# Design review: a minibinder against a YhcH/YjgK/YiaL family protein

The starting design was a 90-residue minibinder that laid its fourth strand alongside a strand of the target, a YhcH/YjgK/YiaL family protein from Atopobiaceae. All structures and binding effects described here came from computation, not experiment.

Target sequence: MIFSSIKNLSENDFGQKYMACATEFLSTHNLDELPLGKTEIDGDNVFVNVMEIESVQPSEKDYEAHKIYADIHIVISGTESIAVAPLEQCVLKGKFDYDTDFGAYTNPGKETWVTLHAGDFMVTPPSDAHKPGCTLEKSDSKLKKAVMKVRVK

Starting design: GTFEIKLKSNGREFILRVEELSRDKKTVTFRGDLYRPEKGKRRVIFRYNIEVPNSDDEDDNYDDAFEKFIKIAAQHFGLPDLEIVYPRRR

The strands paired through backbone hydrogen bonds, binder I45 to target E54 and binder R47 to target E52. Binder F46 rested on target M51 and I53, while binder Y48 lay over target G37, N49 and V50 and hydrogen-bonded to target N49 and the K38 backbone. The binder had its own N49, which sat against target L36.

Binder arginines met the target's acidic side chains: R12 and R36 paired with E60, R43 with E54 and D140, and R47 with E52. From the binder's first helix, Q75 reached the backbone of target T100, and H76 leaned on target M51.

Every change below was made in the binder, and each mutant was compared with the working design, meaning the best one up to that point.

## 1. F77Y

Mutant F77Y came back with predicted affinity about level. In the binder's helix, F77 had only grazed target K61. The tyrosine lay against target I53 and hydrogen-bonded to the E54 backbone. Burying a hydroxyl costs it its water partners, which may have offset the new bond. The working design kept F77.

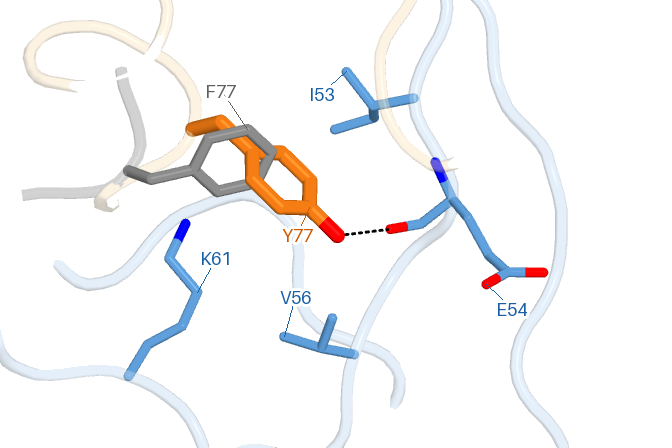
F77Y beside target I53, E54, V56 and K61, with the old side chain gray, the new one orange and target residues blue. The close-ups each come from a single predicted structure, whose polar contacts are dashed; some don't hold up in repeat predictions, and the text doesn't count them.

## 2. Q75N

Q75N seemed to enhance predicted affinity. The glutamine in the helix had hydrogen-bonded to the backbone of target T100. Asparagine, one carbon shorter, still bonded to T100 and also settled against target F102. Binder K71 gained a salt bridge to target D97 and binder Y48 reached target M51, although the R43 bridge to target D140 and the H76 contact with M51 lapsed. The shorter amide probably let the helix seat better. This mutant became the working design.

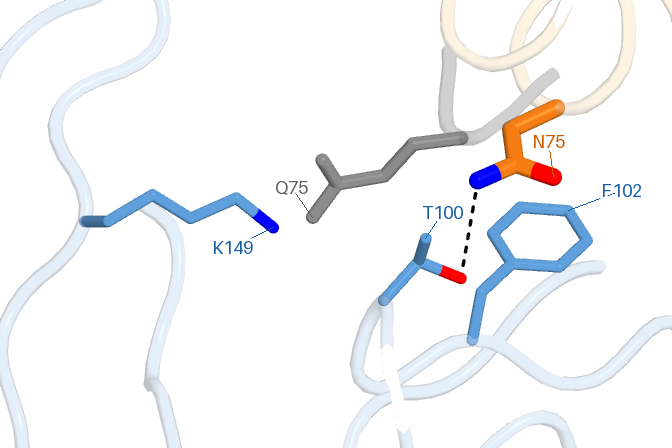
Q75N with target T100, F102 and K149.

## 3. A74T

Computed affinity decreased following A74T. Neither residue made lasting contact with the target from this helix position, but the bridge from binder K71 to target D97 disappeared. Threonine branches close to the backbone and suits helices less well than alanine, so the cost may have been indirect. A74 stayed.

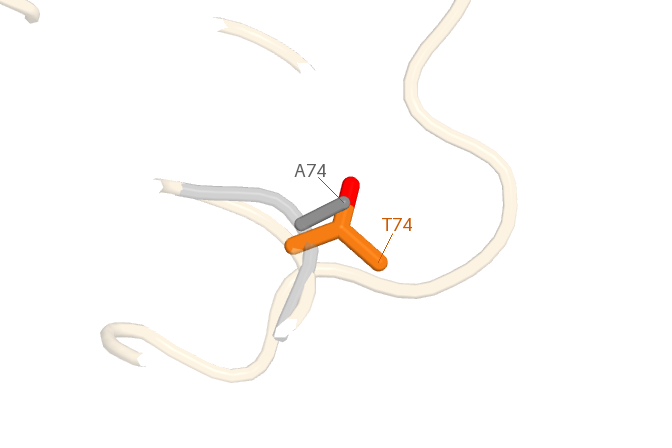
A74T, with no target residue near enough to draw.

## 4. K71R

With K71R, the binder's modelled hold on the target was essentially unchanged. The lysine in the helix had paired with target D97 and rested on T100. Arginine did both and reached target D99 as well. Either positive side chain appeared to suit this acidic loop, and extra pairing at a wet surface often adds little. K71 was retained.

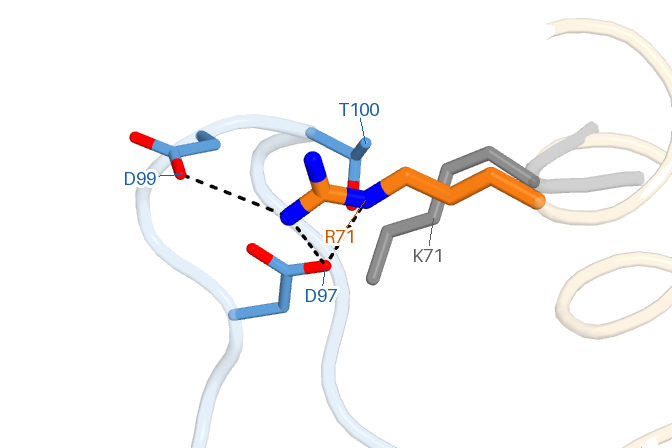
K71R with target D97, D99 and T100.

## 5. N49A

Changed by N49A, the binder was predicted to bind less strongly. Alanine on the fourth strand still touched target L36, as asparagine had, but binder F46 lost its contact with target M51. The smaller side chain may have let the strand settle differently, though the contacts left the cause unclear. The change was set aside.

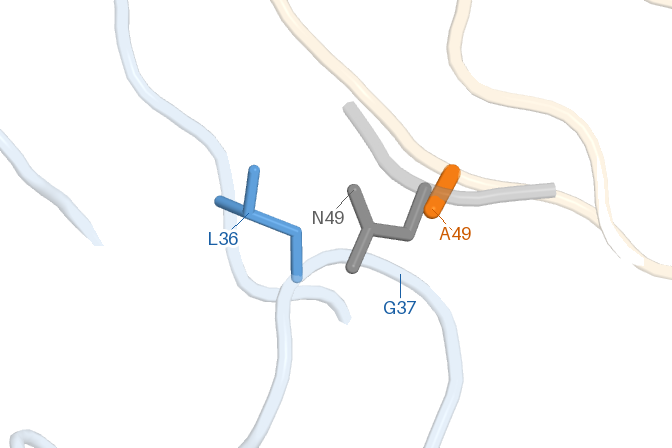
Binder N49A with target L36 and G37.

## 6. N49W

Mutant N49W came back with predicted affinity sharply down. Asparagine had fitted against target L36, whereas the tryptophan mutant could not be placed reliably on the target, so its contacts were unknown. A bulky double ring plausibly had too little room beside this target loop. The working design kept its asparagine.

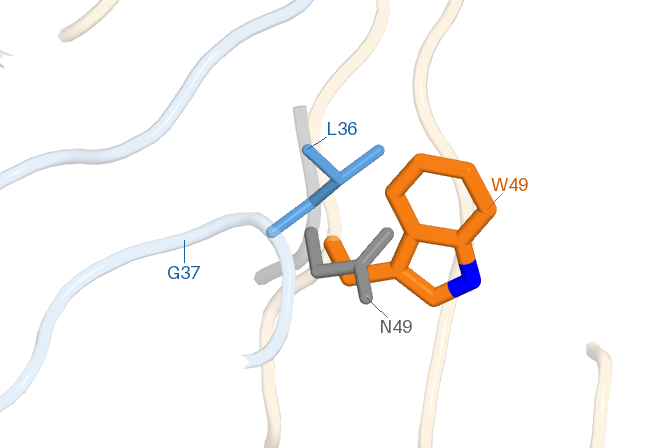
Binder N49W with target L36 and G37.

## 7. F77H

F77H seemed to diminish predicted affinity. In the working design, F77 rested on target V56. Histidine merely brushed that residue and its neighbors, and binder H76 moved from target I53 to M51. Binder R43 regained its bridge to target D140, without rescuing the result. Since tyrosine had been tolerated, the site apparently preferred a larger, less polar ring than histidine's. F77 remained.

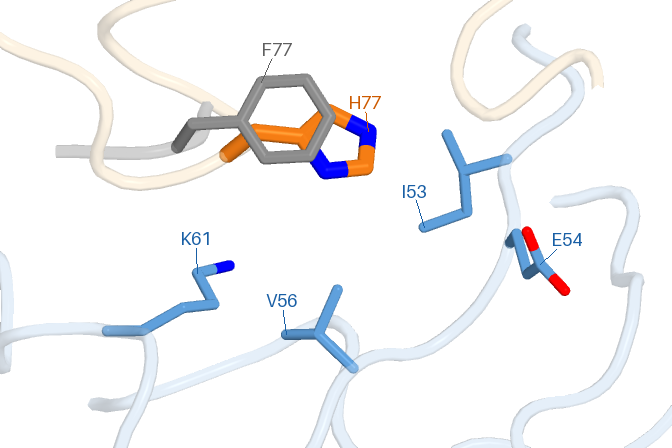
F77H with target I53, E54, V56 and K61.

## 8. V44L, F46L and N75S

Modelled affinity fell following V44L, F46L and N75S together. On the strand, L44 lacked the backbone hydrogen bond that V44 had made to target K142, and L46 kept target M51 but let go of I53. In the helix, S75 touched target T100 without the asparagine's hydrogen bond or its F102 contact. The bridge from binder K71 to target D97 also went. No single change could be blamed, and none was kept.

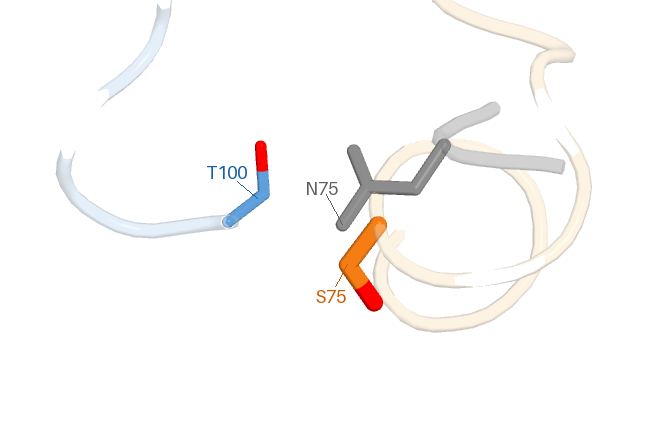
N75S beside target T100, with the old binder laid onto the new pose.

## 9. L79M

With L79M, the predicted hold on the target tightened. Position 79 lay in a binder loop, where neither leucine nor methionine made steady contact with the target. The more flexible methionine might have improved the binder's own packing, but the interface offered no explanation. M79 joined N75 in the working design.

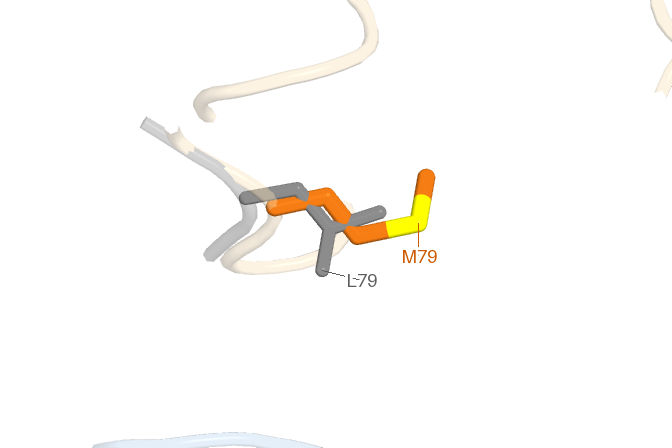
L79M, with no target residue within drawing range.

## 10. G32A, N49A and H76R

Given G32A, N49A and H76R, the binder was expected to bind more strongly. In the helix, R76 preserved the histidine's contact with target I53 and its backbone hydrogen bond to target K61. It added a salt bridge to target E64, despite lying close to the positive charge of K61. Binder F77 also gained contact with I53.

Position 32, on the third strand, stayed clear of the target. Binder A49 still touched target L36 but gave up a hydrogen bond to its backbone, and binder N75 lost its bond to target T100. The new bridge was a plausible contributor, but the changes were not separated, and N49A alone had fared worse in an earlier background. All three entered the working design.

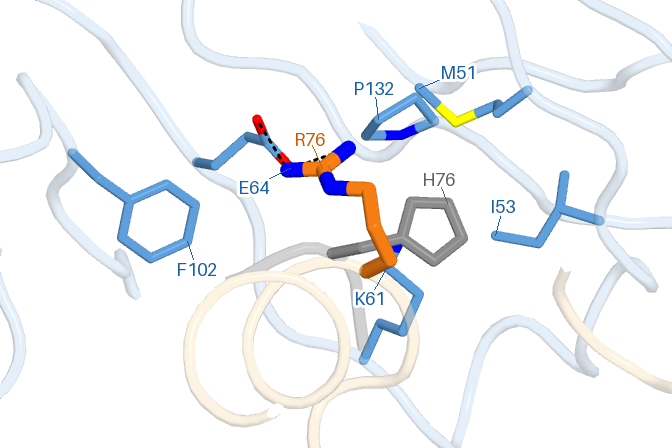
H76R with target M51, I53, K61, E64, F102 and P132.

## 11. R76Y

Mutant R76Y came back with predicted affinity down. Tyrosine left the arginine's site among target I53, K61 and E64 and lay on target N49, M51, V147 and K149, hydrogen-bonding to that N49. In this shifted pose, binder Y48 lost target V50 and M51, and binder K71 lost target D97. A neutral ring could not replace the salt bridge, and its new contacts apparently did not compensate. R76 stayed.

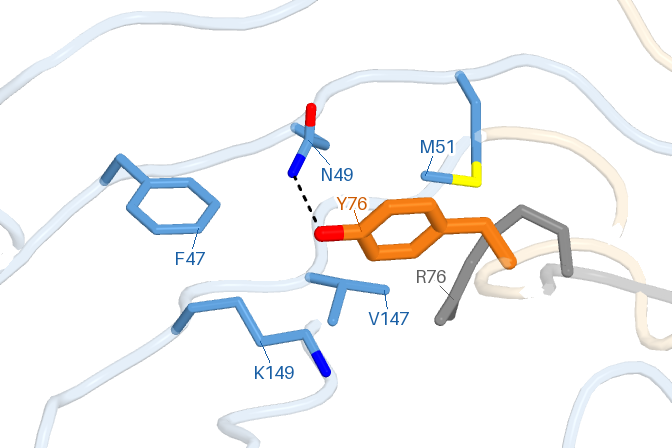
R76Y with target F47, N49, M51, V147 and K149, the old binder laid onto the new pose.

## 12. R47K, A74T and R76Y

Together, R47K, A74T and R76Y seemed to diminish predicted affinity greatly. K47 maintained the strand pairing with target E52 but lost the salt bridge, and T74 again stayed off the target. This time Y76 remained by target I53 and K61, without the bridge to E64, while binder F77 slipped off target V56. A74T and R76Y had each been unfavorable alone, so the lysine's share was uncertain. The mutant was dropped.

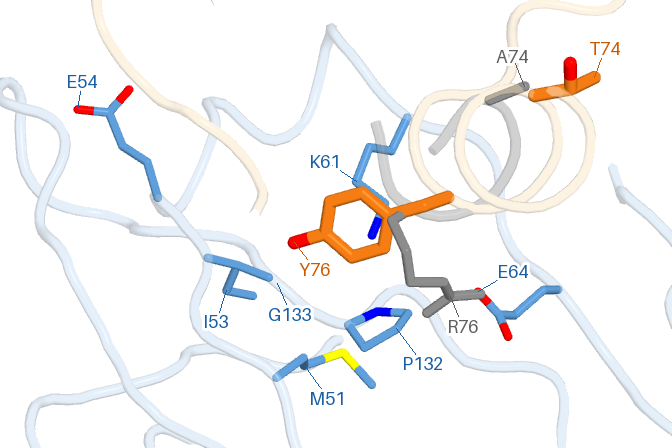
R76Y and A74T with target M51, I53, E54, K61, E64, P132 and G133.

## 13. Y48N

Computed affinity decreased steeply following Y48N. From the fourth strand, the tyrosine had covered target G37, N49, V50 and M51 and hydrogen-bonded to target N49. Asparagine only skimmed this patch. A glycine leaves backbone exposed for a flat ring to lie on, and a small amide probably could not cover that surface. Y48 was kept.

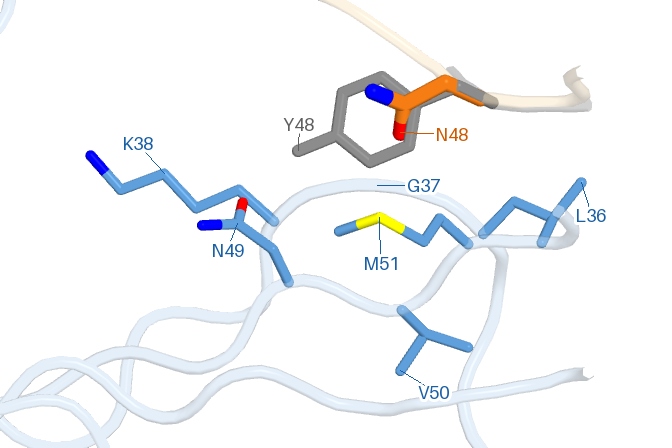
Y48N with target L36, G37, K38, N49, V50 and M51.

## 14. F46L

With F46L, the modelled hold on the target loosened markedly. The phenylalanine on the strand had spanned target M51 and I53, while leucine made only glancing contact with E52 and I53. Binder K71 also came away from target D97 and T100. Leucine had failed to span M51 and I53 in mutant 8 too, suggesting that the site needed the ring's breadth as well as its hydrophobicity. F46 remained.

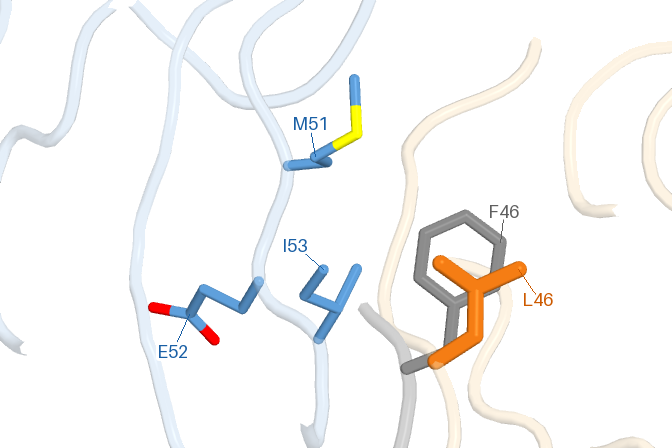
F46L with target M51, E52 and I53.

## 15. R43H, N75L and R76G

Carrying R43H, N75L and R76G, the binder was predicted to bind far less strongly. H43 on the strand lost the salt bridge to target E54, and L75 in the helix traded target F102 for T100. G76 gave up the arginine's contacts with target I53, K61 and E64, and glycine may also have weakened the helix. The damage could not be divided among the changes, and all were discarded.

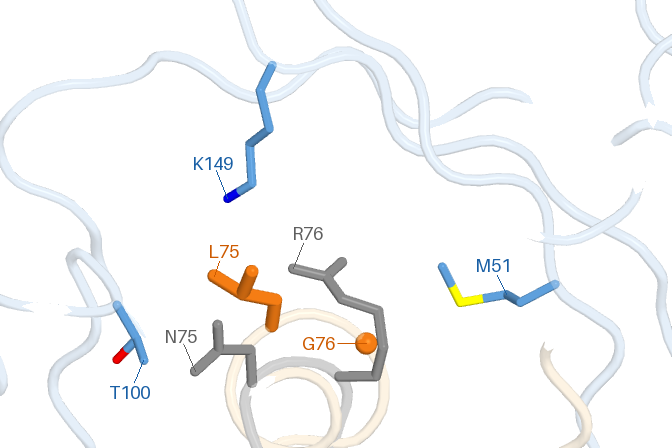
R76G and N75L with target M51, T100 and K149, the old binder laid onto the new pose.

## 16. R31L, R43H and R47A

The mutant with R31L, R43H and R47A came back with predicted affinity far down. R31, on the third strand, had rested on target L36, while R43 and R47 had paired with target E54 and E52. No dependable bound arrangement emerged for the mutant. Stripping so much positive charge from a surface facing glutamates was a likely cause, though no individual change was isolated. The arginines stayed.

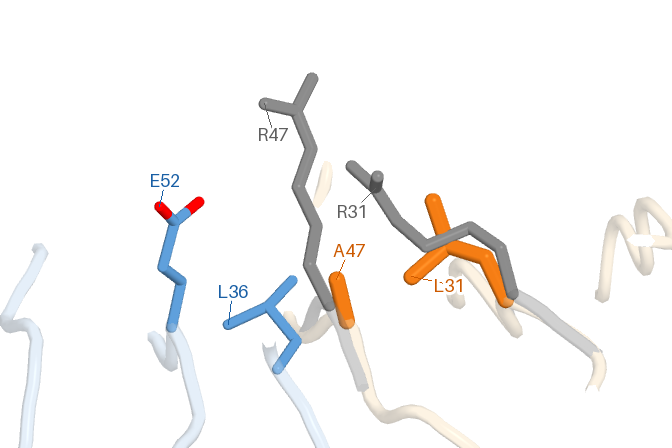
R47A and R31L with target L36 and E52, the mutant laid onto the earlier design's pose.

## 17. Y48T

Y48T seemed to diminish predicted affinity severely. Threonine suits strands and carries a hydroxyl, yet it scarcely reached the target G37, V50 and M51 surface that tyrosine had covered, and it lost the bond to target N49. Binder R76 shifted from target I53 and K61 to target N49, and binder K71 lost target D97. As with asparagine, the missing ring was the likely problem. The change was not kept.

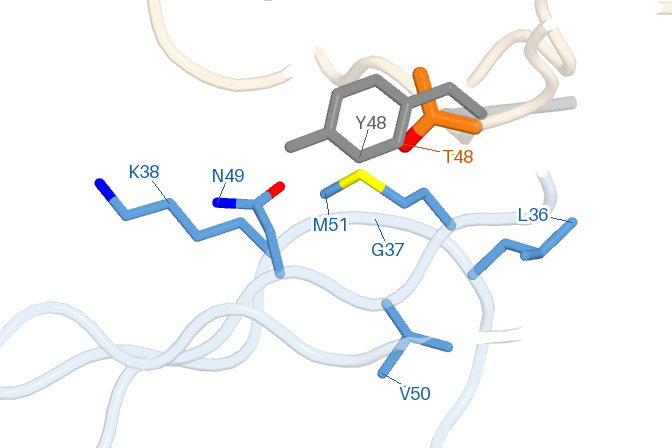
Y48T with target L36, G37, K38, N49, V50 and M51.

## The final design

The best design overall was mutant 10, carrying G32A, N49A, Q75N, H76R and L79M. It was predicted to bind far better than the start, with a confidently modelled interface.

Final sequence: GTFEIKLKSNGREFILRVEELSRDKKTVTFRADLYRPEKGKRRVIFRYAIEVPNSDDEDDNYDDAFEKFIKIAANRFGMPDLEIVYPRRR

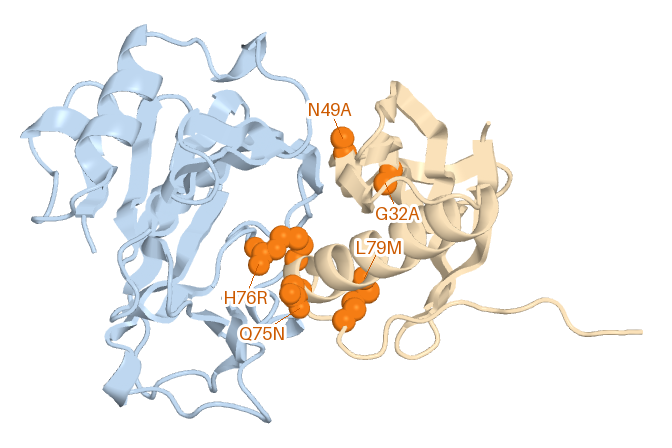
The final complex, with the target pale blue, the binder pale orange and side chains that differ from the start as orange spheres.

## What the target wanted

The predictions favored a binder strand paired with target E52 and E54 through the backbone of positions 47 and 45, with two aromatic anchors. Binder F46 covered target M51 and I53, and binder Y48 covered target G37 and N49 through M51. Smaller replacements for either anchor were the most damaging single changes, along with tryptophan at binder position 49, where a small residue fitted against target L36.

They also favored positive side chains facing the target's acids: binder R43 to E54, R47 to E52, R76 to E64, and lysine or arginine at 71 to D97. The evidence for R43 and R47 came only from combined changes, and the bridge from binder R12 to target E60 went untested.

In the binder's helix, the models preferred a short amide at 75 beside target F102, phenylalanine or tyrosine at 77 near target I53 and V56, and alanine at 74. Methionine at 79 helped for reasons the contacts did not reveal. The changes to avoid, on these predictions, were shrinking the aromatic anchors, crowding position 49, removing several arginines at once, and placing threonine at 74, tyrosine at 76 or histidine at 77.